User: The target is a phosphopantetheine-binding protein from Streptomyces: MTPVAAHLAQARDLLRGCLRPPSMSDLISDTDLLAYAGVDSLATIQLIARCEAVLDRPLTPHEAGGLDSITAVAELLATSPAAGTGTSTEGTSERGRA

The starting antibody Fv, numbered sequentially along each chain, is: VH: QVQLVQSGAEVKKPGSSVKVSCKASGGTISNLVISWVRQAPGQGLEWMGWIFSKFGNTNYAQKFQGRVIITADESSNTAYMELNSLKSEDTAVYYCAKVGSARDPGGSPGGRGGLDIWGQGTMVTVSS VL: DIVLTQTPLSLPVSLGDQASISCRSSQSLLNILIPNSLHWYLQKPGQSPKLLIYKVSNRASGVPDRFSGSGSGTDFTLKISRVEAEDLGVYFCSQDDFFMRETFGAGTKLELK

Model: Every structure and binding outcome here is a computed prediction, with nothing measured.

User: VH Phe52, in CDR-H2, rests against target Asp32, Tyr36 and Ala37. What does F52L do?

Model: It is predicted to be strongly deleterious. The model no longer places the antibody reliably, perhaps because leucine cannot cover this patch as a broad, flat ring does. The starting sequence remains the working design.

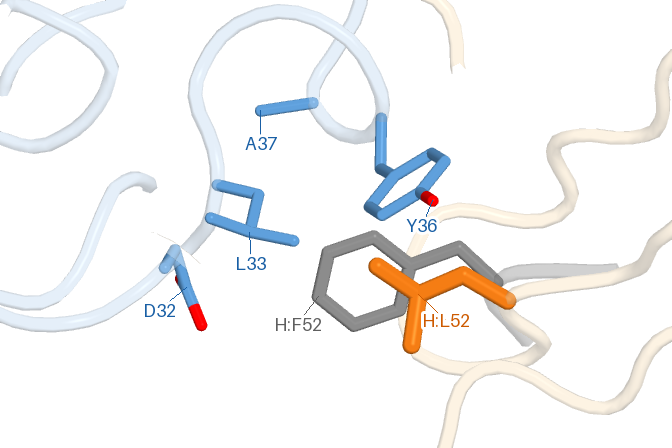
VH F52L is shown with target Asp32, Leu33, Tyr36 and Ala37, with the old side chain gray, the new one orange and target residues blue. In every panel, a dashed line is a polar contact in that particular model; some don't hold up in repeat predictions, and the text doesn't count them.

User: VL Glu102, in CDR-L3, has no lasting contact with the target. How about E102M?

Model: This change is expected to help, and it joins the working design. Methionine stays off the target too, but VL Leu33 gains a contact with target Thr44. Removing the charge may influence the loops indirectly, though the contacts do not show how.

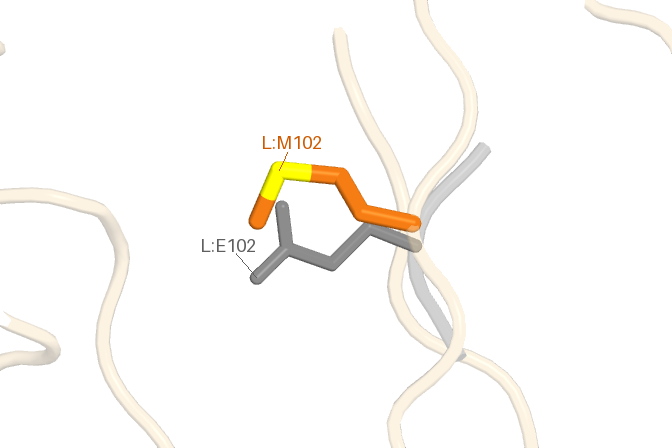
VL E102M is shown, with no target residue near enough to draw.

User: What about VL I32R? That CDR-L1 isoleucine grazes target Ala64 and Gly65.

Model: The variant underperforms in silico and is set aside. Arginine finds no stable partner. Some contacts appear elsewhere, including VL Ile34 with target Thr44, but VL Pro35 loses target Gly65 and VL Met100 loses target Ala35. The loops may settle less well in this setting.

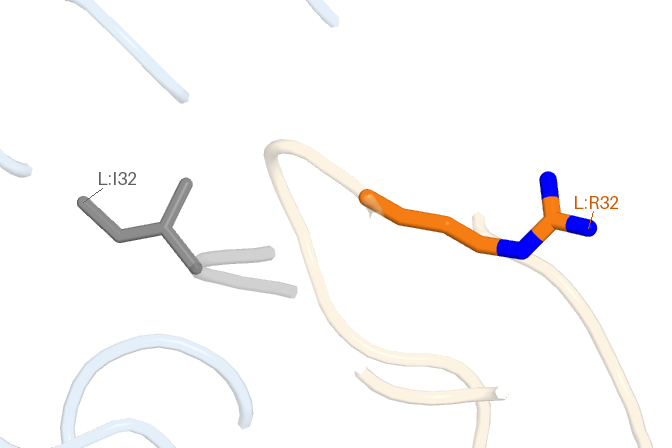
VL I32R is shown with the old binder laid onto the new pose and no target residue in drawing range.

User: VH Ser101, in CDR-H3, just brushes target Leu33. How does S101T fare?

Model: It is less likely to bind, by the model, so serine stays. Threonine presses more firmly on target Leu33, but the antibody repositions, with VL Leu33 trading target Thr44 for Ile45. The extra methyl group may nudge the surrounding loops into a poorer fit.

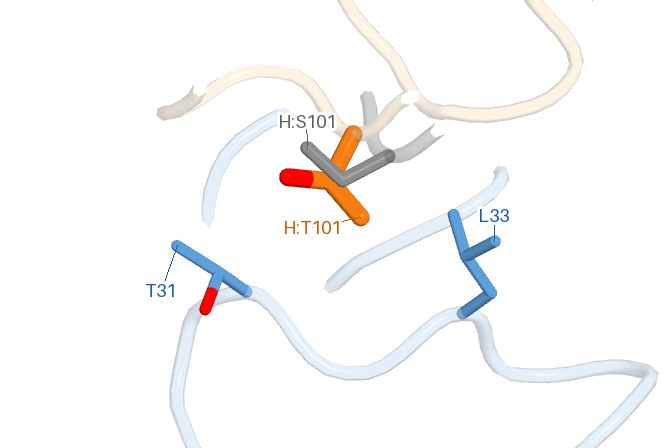
VH S101T is shown beside target Thr31 and Leu33.

User: Its neighbor, VH Ala102, lightly touches target Asp68. What happens with A102W?

Model: Tryptophan is predicted to diminish binding and is not kept. It lies against target Thr71 and Glu75, while VH Arg103 loses its salt bridge to that glutamate. The large ring plausibly crowds out the charge pair.

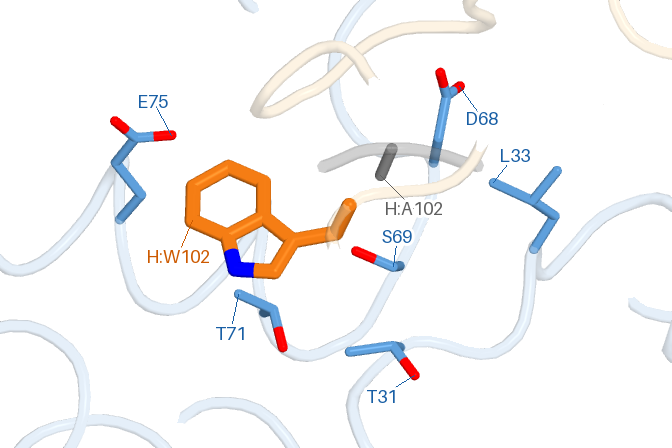
VH A102W is shown among target residues including Asp68, Thr71 and Glu75.

User: And VH A102L with VL N36T? The alanine skims target Asp68, and the CDR-L1 asparagine has no regular partner.

Model: The pair is expected to hurt, so the working design stands. Neither new residue holds a target contact. VL Phe98 gains target Asp40 and VL Met100 loses target Ala35, among other small rearrangements, but these do not identify a cause.

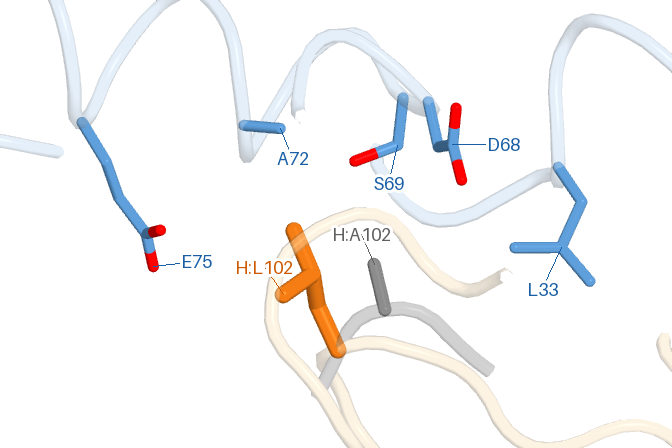
VH A102L is shown near target Asp68, Ala72 and Glu75.

User: VH Trp50, in CDR-H2, lies against target Tyr36. What does W50M give?

Model: A large drop in predicted binding, with no dependable placement of the antibody. A flexible methionine probably cannot replace the rigid aromatic wall beside the target's tyrosine. Tryptophan stays.

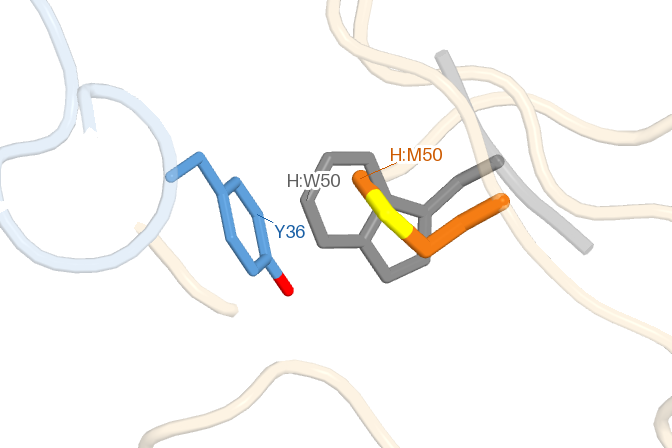
VH W50M is shown with target Tyr36.

User: Suppose VL I32R comes with VL F99P. The isoleucine grazes target Ala64 and Gly65, and the CDR-L3 phenylalanine keeps no target contact.

Model: Together they outperform the working design in silico, and both are carried forward. Arginine only brushes target Ala64, proline stays off the target, and VL Leu33 loses target Thr44, so the contacts do not explain the gain. Since I32R alone is predicted to hurt, proline makes the difference in this pairing, possibly by restraining CDR-L3.

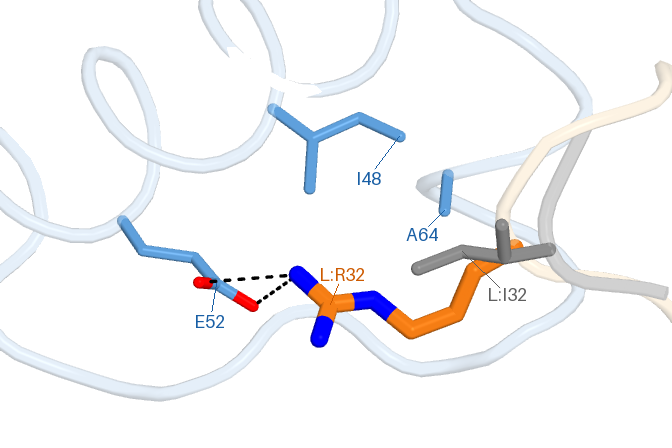
VL I32R is shown near target Ile48, Glu52 and Ala64.

User: What about VH F52L with VL R32E? The phenylalanine covers target Asp32, Tyr36 and Ala37, and the arginine skims target Ala64.

Model: This variant is much less likely to bind, by the model, and is dropped. Leucine keeps target Tyr36 and Ala37 but loses Asp32, while glutamate grazes target Ile48. The result fits that of F52L alone, although the charge reversal may contribute.

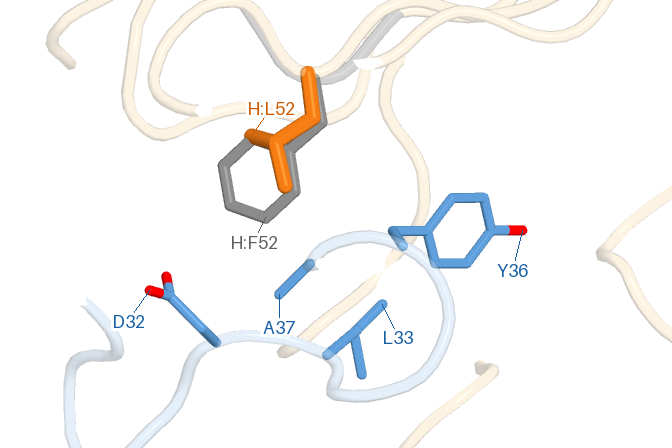
VH F52L is shown against target Asp32, Leu33, Tyr36 and Ala37.

User: VH Pro105, in CDR-H3, leans on target Val4. How does P105M compare?

Model: It is predicted to be neutral, and proline is retained. Methionine gives up the contact, while VL Leu33 regains target Thr44 and VL Asp96 forms a hydrogen bond to target Tyr36. Either these offset the loss or the Val4 contact matters little.

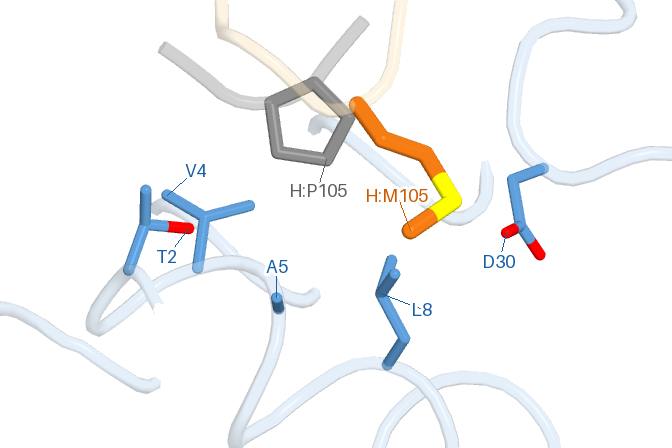
VH P105M is shown near target Thr2, Val4, Ala5, Leu8 and Asp30.

User: What if VH F52I and A102L are combined? The phenylalanine meets target Asp32, Tyr36 and Ala37, and the alanine now sits against target Thr31.

Model: They are expected to hurt badly, and neither is adopted. The model cannot settle on a complex. The two effects cannot be separated, but every variant with an aliphatic residue at VH position 52 fares very poorly, which makes the lost ring a likely cause.

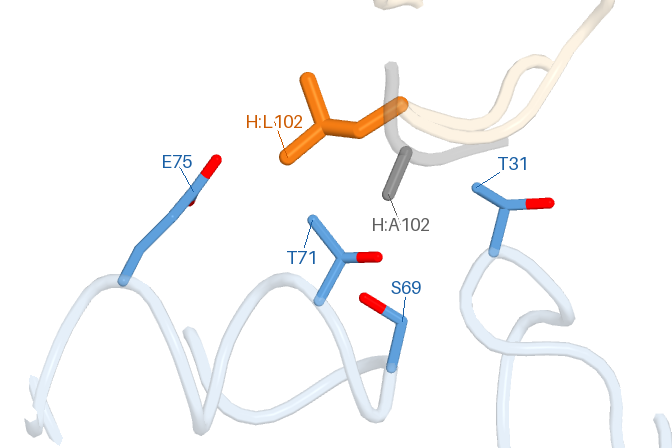
VH A102L is shown by target Thr31, Ser69, Thr71 and Glu75, with the variant laid onto the earlier design's pose.

User: Consider VH N57D and R112S with VL R32I and D96P. In VH, Asn57 hydrogen-bonds to the backbone of target Tyr36, and Arg112 touches target Asp68 and forms a salt bridge with target Glu75. In VL, Arg32 brushes target Ala64, and Asp96 brushes target Tyr36.

Model: The set is predicted to be severely deleterious and is discarded. No trustworthy complex emerges. Aspartate lacks asparagine's hydrogen-bond donor, serine cannot form a salt bridge, and proline could distort CDR-L3, but no one change can be blamed.

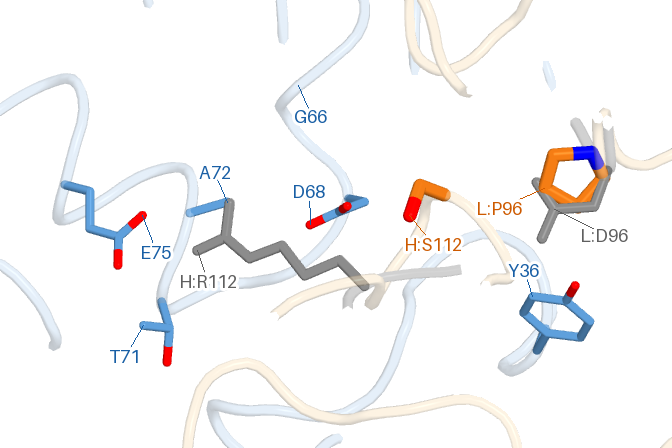
VH R112S and VL D96P are shown with target residues including Tyr36, Asp68 and Glu75, with the variant laid onto the earlier design's pose.

User: How about VH V33I and F55L? The CDR-H1 valine contacts target Tyr36, and the CDR-H2 phenylalanine contacts target Leu27, Ile28 and Ala37.

Model: Predicted binding is about the same, so the working design is unchanged. Isoleucine keeps target Tyr36, and leucine keeps target Leu27 and Ala37 while losing Ile28. VL Leu33 and Ile34 pick up target Thr44 and Ala35, respectively. Both VH positions seem to tolerate a similar hydrophobic side chain, at least in combination.

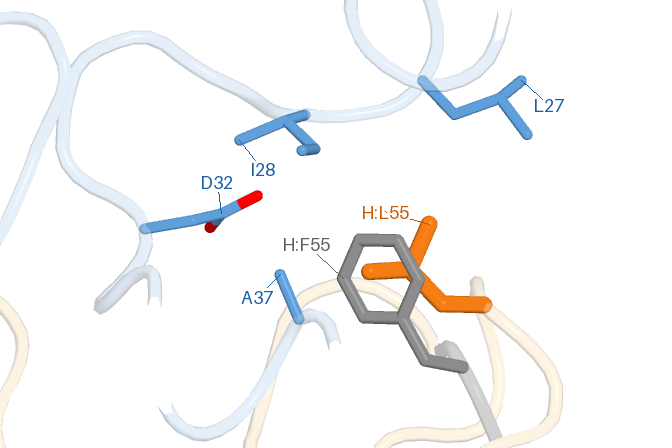
VH F55L is shown with target Leu27, Ile28, Asp32 and Ala37.

User: VH Arg112, in CDR-H3, touches target Asp68 and pairs with target Glu75. What does R112K do?

Model: It comes out neutral in silico, and arginine remains. Lysine makes only glancing contact with target Asp68 and loses the salt bridge. That particular bridge appears dispensable, perhaps because a positive charge still lies near the acidic patch.

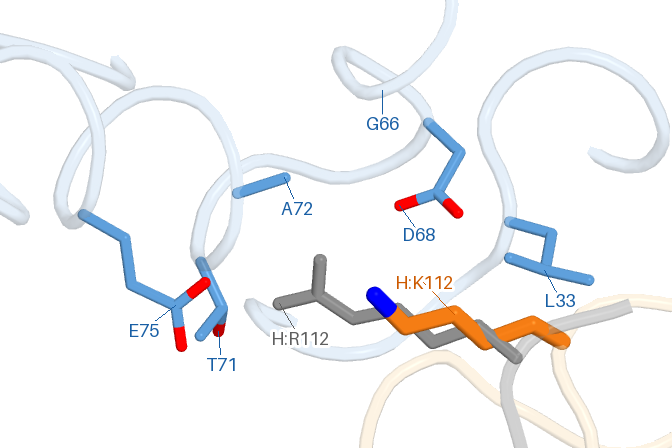
VH R112K is shown near target Gly66, Asp68 and Glu75.

User: What about VH S101T and A102L with VL P35G and N36T? In VH, Ser101 grazes target Thr31 and Leu33, and Ala102 rests on target Thr31. In VL, Pro35 lies against target Gly65, and Asn36 has no consistent partner.

Model: The combination is predicted to boost binding and becomes the working design. VH Thr101 settles on target Thr31, and VH Leu102 reaches Thr71 and Ala72 on a target helix. VL Gly35 only skims target Gly65, and VL Thr36 stays clear. New hydrogen bonds join the VL Arg32 backbone to the target Gly65 backbone, and VH Arg112 to the target Gly66 backbone. VL Leu33 also regains target Thr44.

Glycine may let CDR-L1 relax toward the target, but no single change earns the credit. S101T, and A102L with N36T, are predicted to hurt in an earlier background, so context seems to matter.

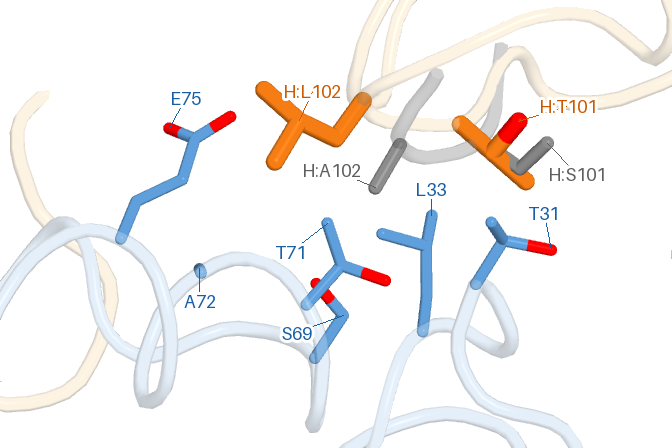
VH A102L and S101T are shown among target residues including Thr31, Thr71 and Ala72.

User: VH Val99, in CDR-H3, sits against target Tyr36. How does V99M do?

Model: It underperforms by a wide margin in silico, so valine stays. Methionine touches both target Leu33 and Tyr36, yet VH Thr101 loses target Thr31, VL Phe98 loses target Asp40, and the VL Arg32 backbone bond disappears. The longer side chain may act as a wedge in a snug site.

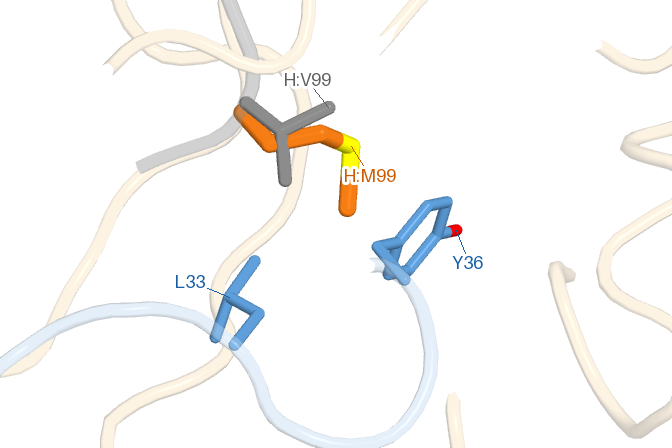
VH V99M is shown with target Leu33 and Tyr36.

User: And VH G100N with VL L33D? The CDR-H3 glycine brushes target Leu33, while the CDR-L1 leucine rests on target Ser41 and Thr44.

Model: These are predicted to diminish binding sharply and are not kept. Asparagine holds no contact, and aspartate drifts to the edge of target Pro61, Gly65 and Gly66. The antibody moves, and VH Thr101 and Leu102 lose their partners. A charge may suit the leucine's site poorly, or CDR-H3 may need glycine's flexibility.

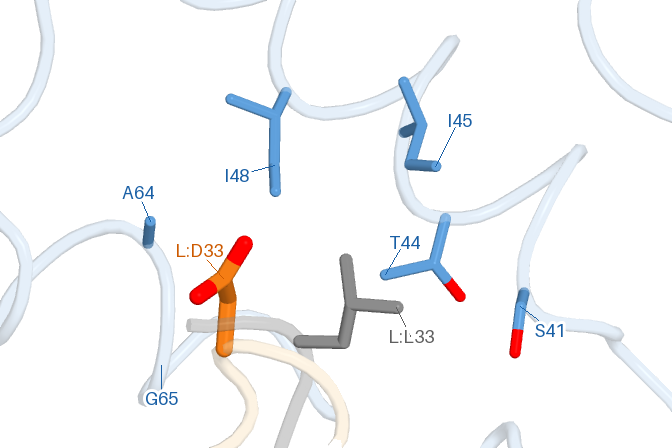
VL L33D is shown near target residues including Ser41, Thr44, Ile45 and Gly65.

User: What happens with VH F52Y, R103Y and G113P plus VL F98Y? In VH, Phe52 covers target Asp32, Tyr36 and Ala37, Arg103 forms a salt bridge with target Glu75, and Gly113 grazes target Leu33. VL Phe98 contacts target Ala35, Asp40 and Ser41.

Model: The variant is far less likely to bind, by the model, and the working design stands. VH Tyr52 keeps target Tyr36 and Ala37 and hydrogen-bonds to target Asp32, while VL Tyr98 bonds to the target Ser41 backbone. However, VH Tyr103 merely brushes target Ala72, and VH Pro113 makes no stable contact. The antibody reorients, with VH Thr101 leaving target Thr31 and VH Leu102 moving to target Leu33. The new hydrogen bonds apparently cannot offset the lost salt bridge and packing, though individual effects are unresolved.

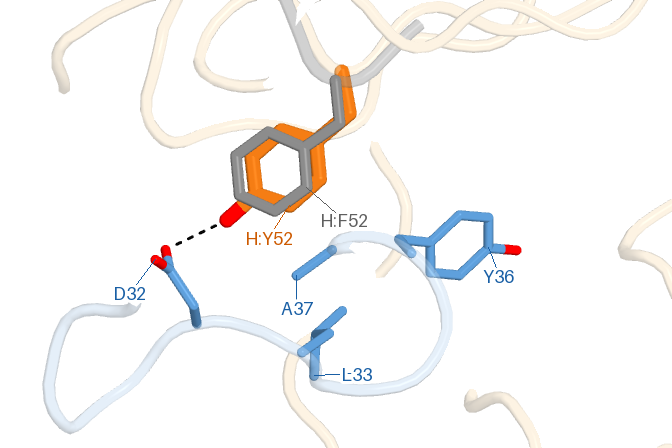
VH F52Y is shown with target Asp32, Leu33, Tyr36 and Ala37.

User: Which design is best overall?

Model: The one carrying VH S101T and A102L with VL I32R, P35G, N36T, F99P and E102M. It far outperforms the start in silico, and its interface is modelled with confidence.

Its sequence is: VH: QVQLVQSGAEVKKPGSSVKVSCKASGGTISNLVISWVRQAPGQGLEWMGWIFSKFGNTNYAQKFQGRVIITADESSNTAYMELNSLKSEDTAVYYCAKVGTLRDPGGSPGGRGGLDIWGQGTMVTVSS VL: DIVLTQTPLSLPVSLGDQASISCRSSQSLLNRLIGTSLHWYLQKPGQSPKLLIYKVSNRASGVPDRFSGSGSGTDFTLKISRVEAEDLGVYFCSQDDFPMRMTFGAGTKLELK

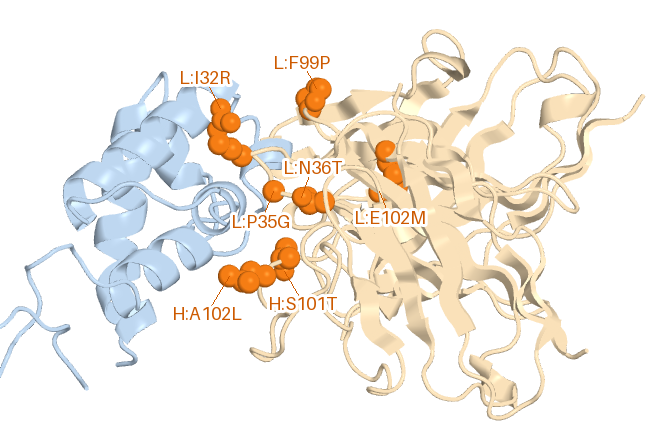
The whole final complex is shown with the target pale blue, the binder pale orange and side chains that differ from the start as orange spheres.

User: What does this target want from a binder?

Model: The predictions favor a close hydrophobic fit around target Tyr36 and Ala37, with aromatic VH Trp50 and Phe52, compact VH Val99, and VL Met100 alongside. VH positions 33 and 55 appear more tolerant of similar hydrophobic residues. VL Phe98 and Leu33 extend the packing toward target Asp40, Ser41 and Thr44, while VH Thr101 and Leu102, with their accompanying changes, cover target Thr31, Thr71 and Ala72.

Around this core, the favored design meets target Asp32, Glu75 and Asp68 with positive VH Lys54, Arg103 and Arg112, respectively. It also hydrogen-bonds to the target backbone through VH Asn57, VH Arg112 and the main chain of VL Arg32.

The predictions argue against aliphatic replacements for the two core aromatics, a longer side chain at VH 99 or tryptophan at VH 102, and less certainly against a negative charge at VL 33. They favor judging loop changes in combination, since a new contact can come at the cost of the wider fit.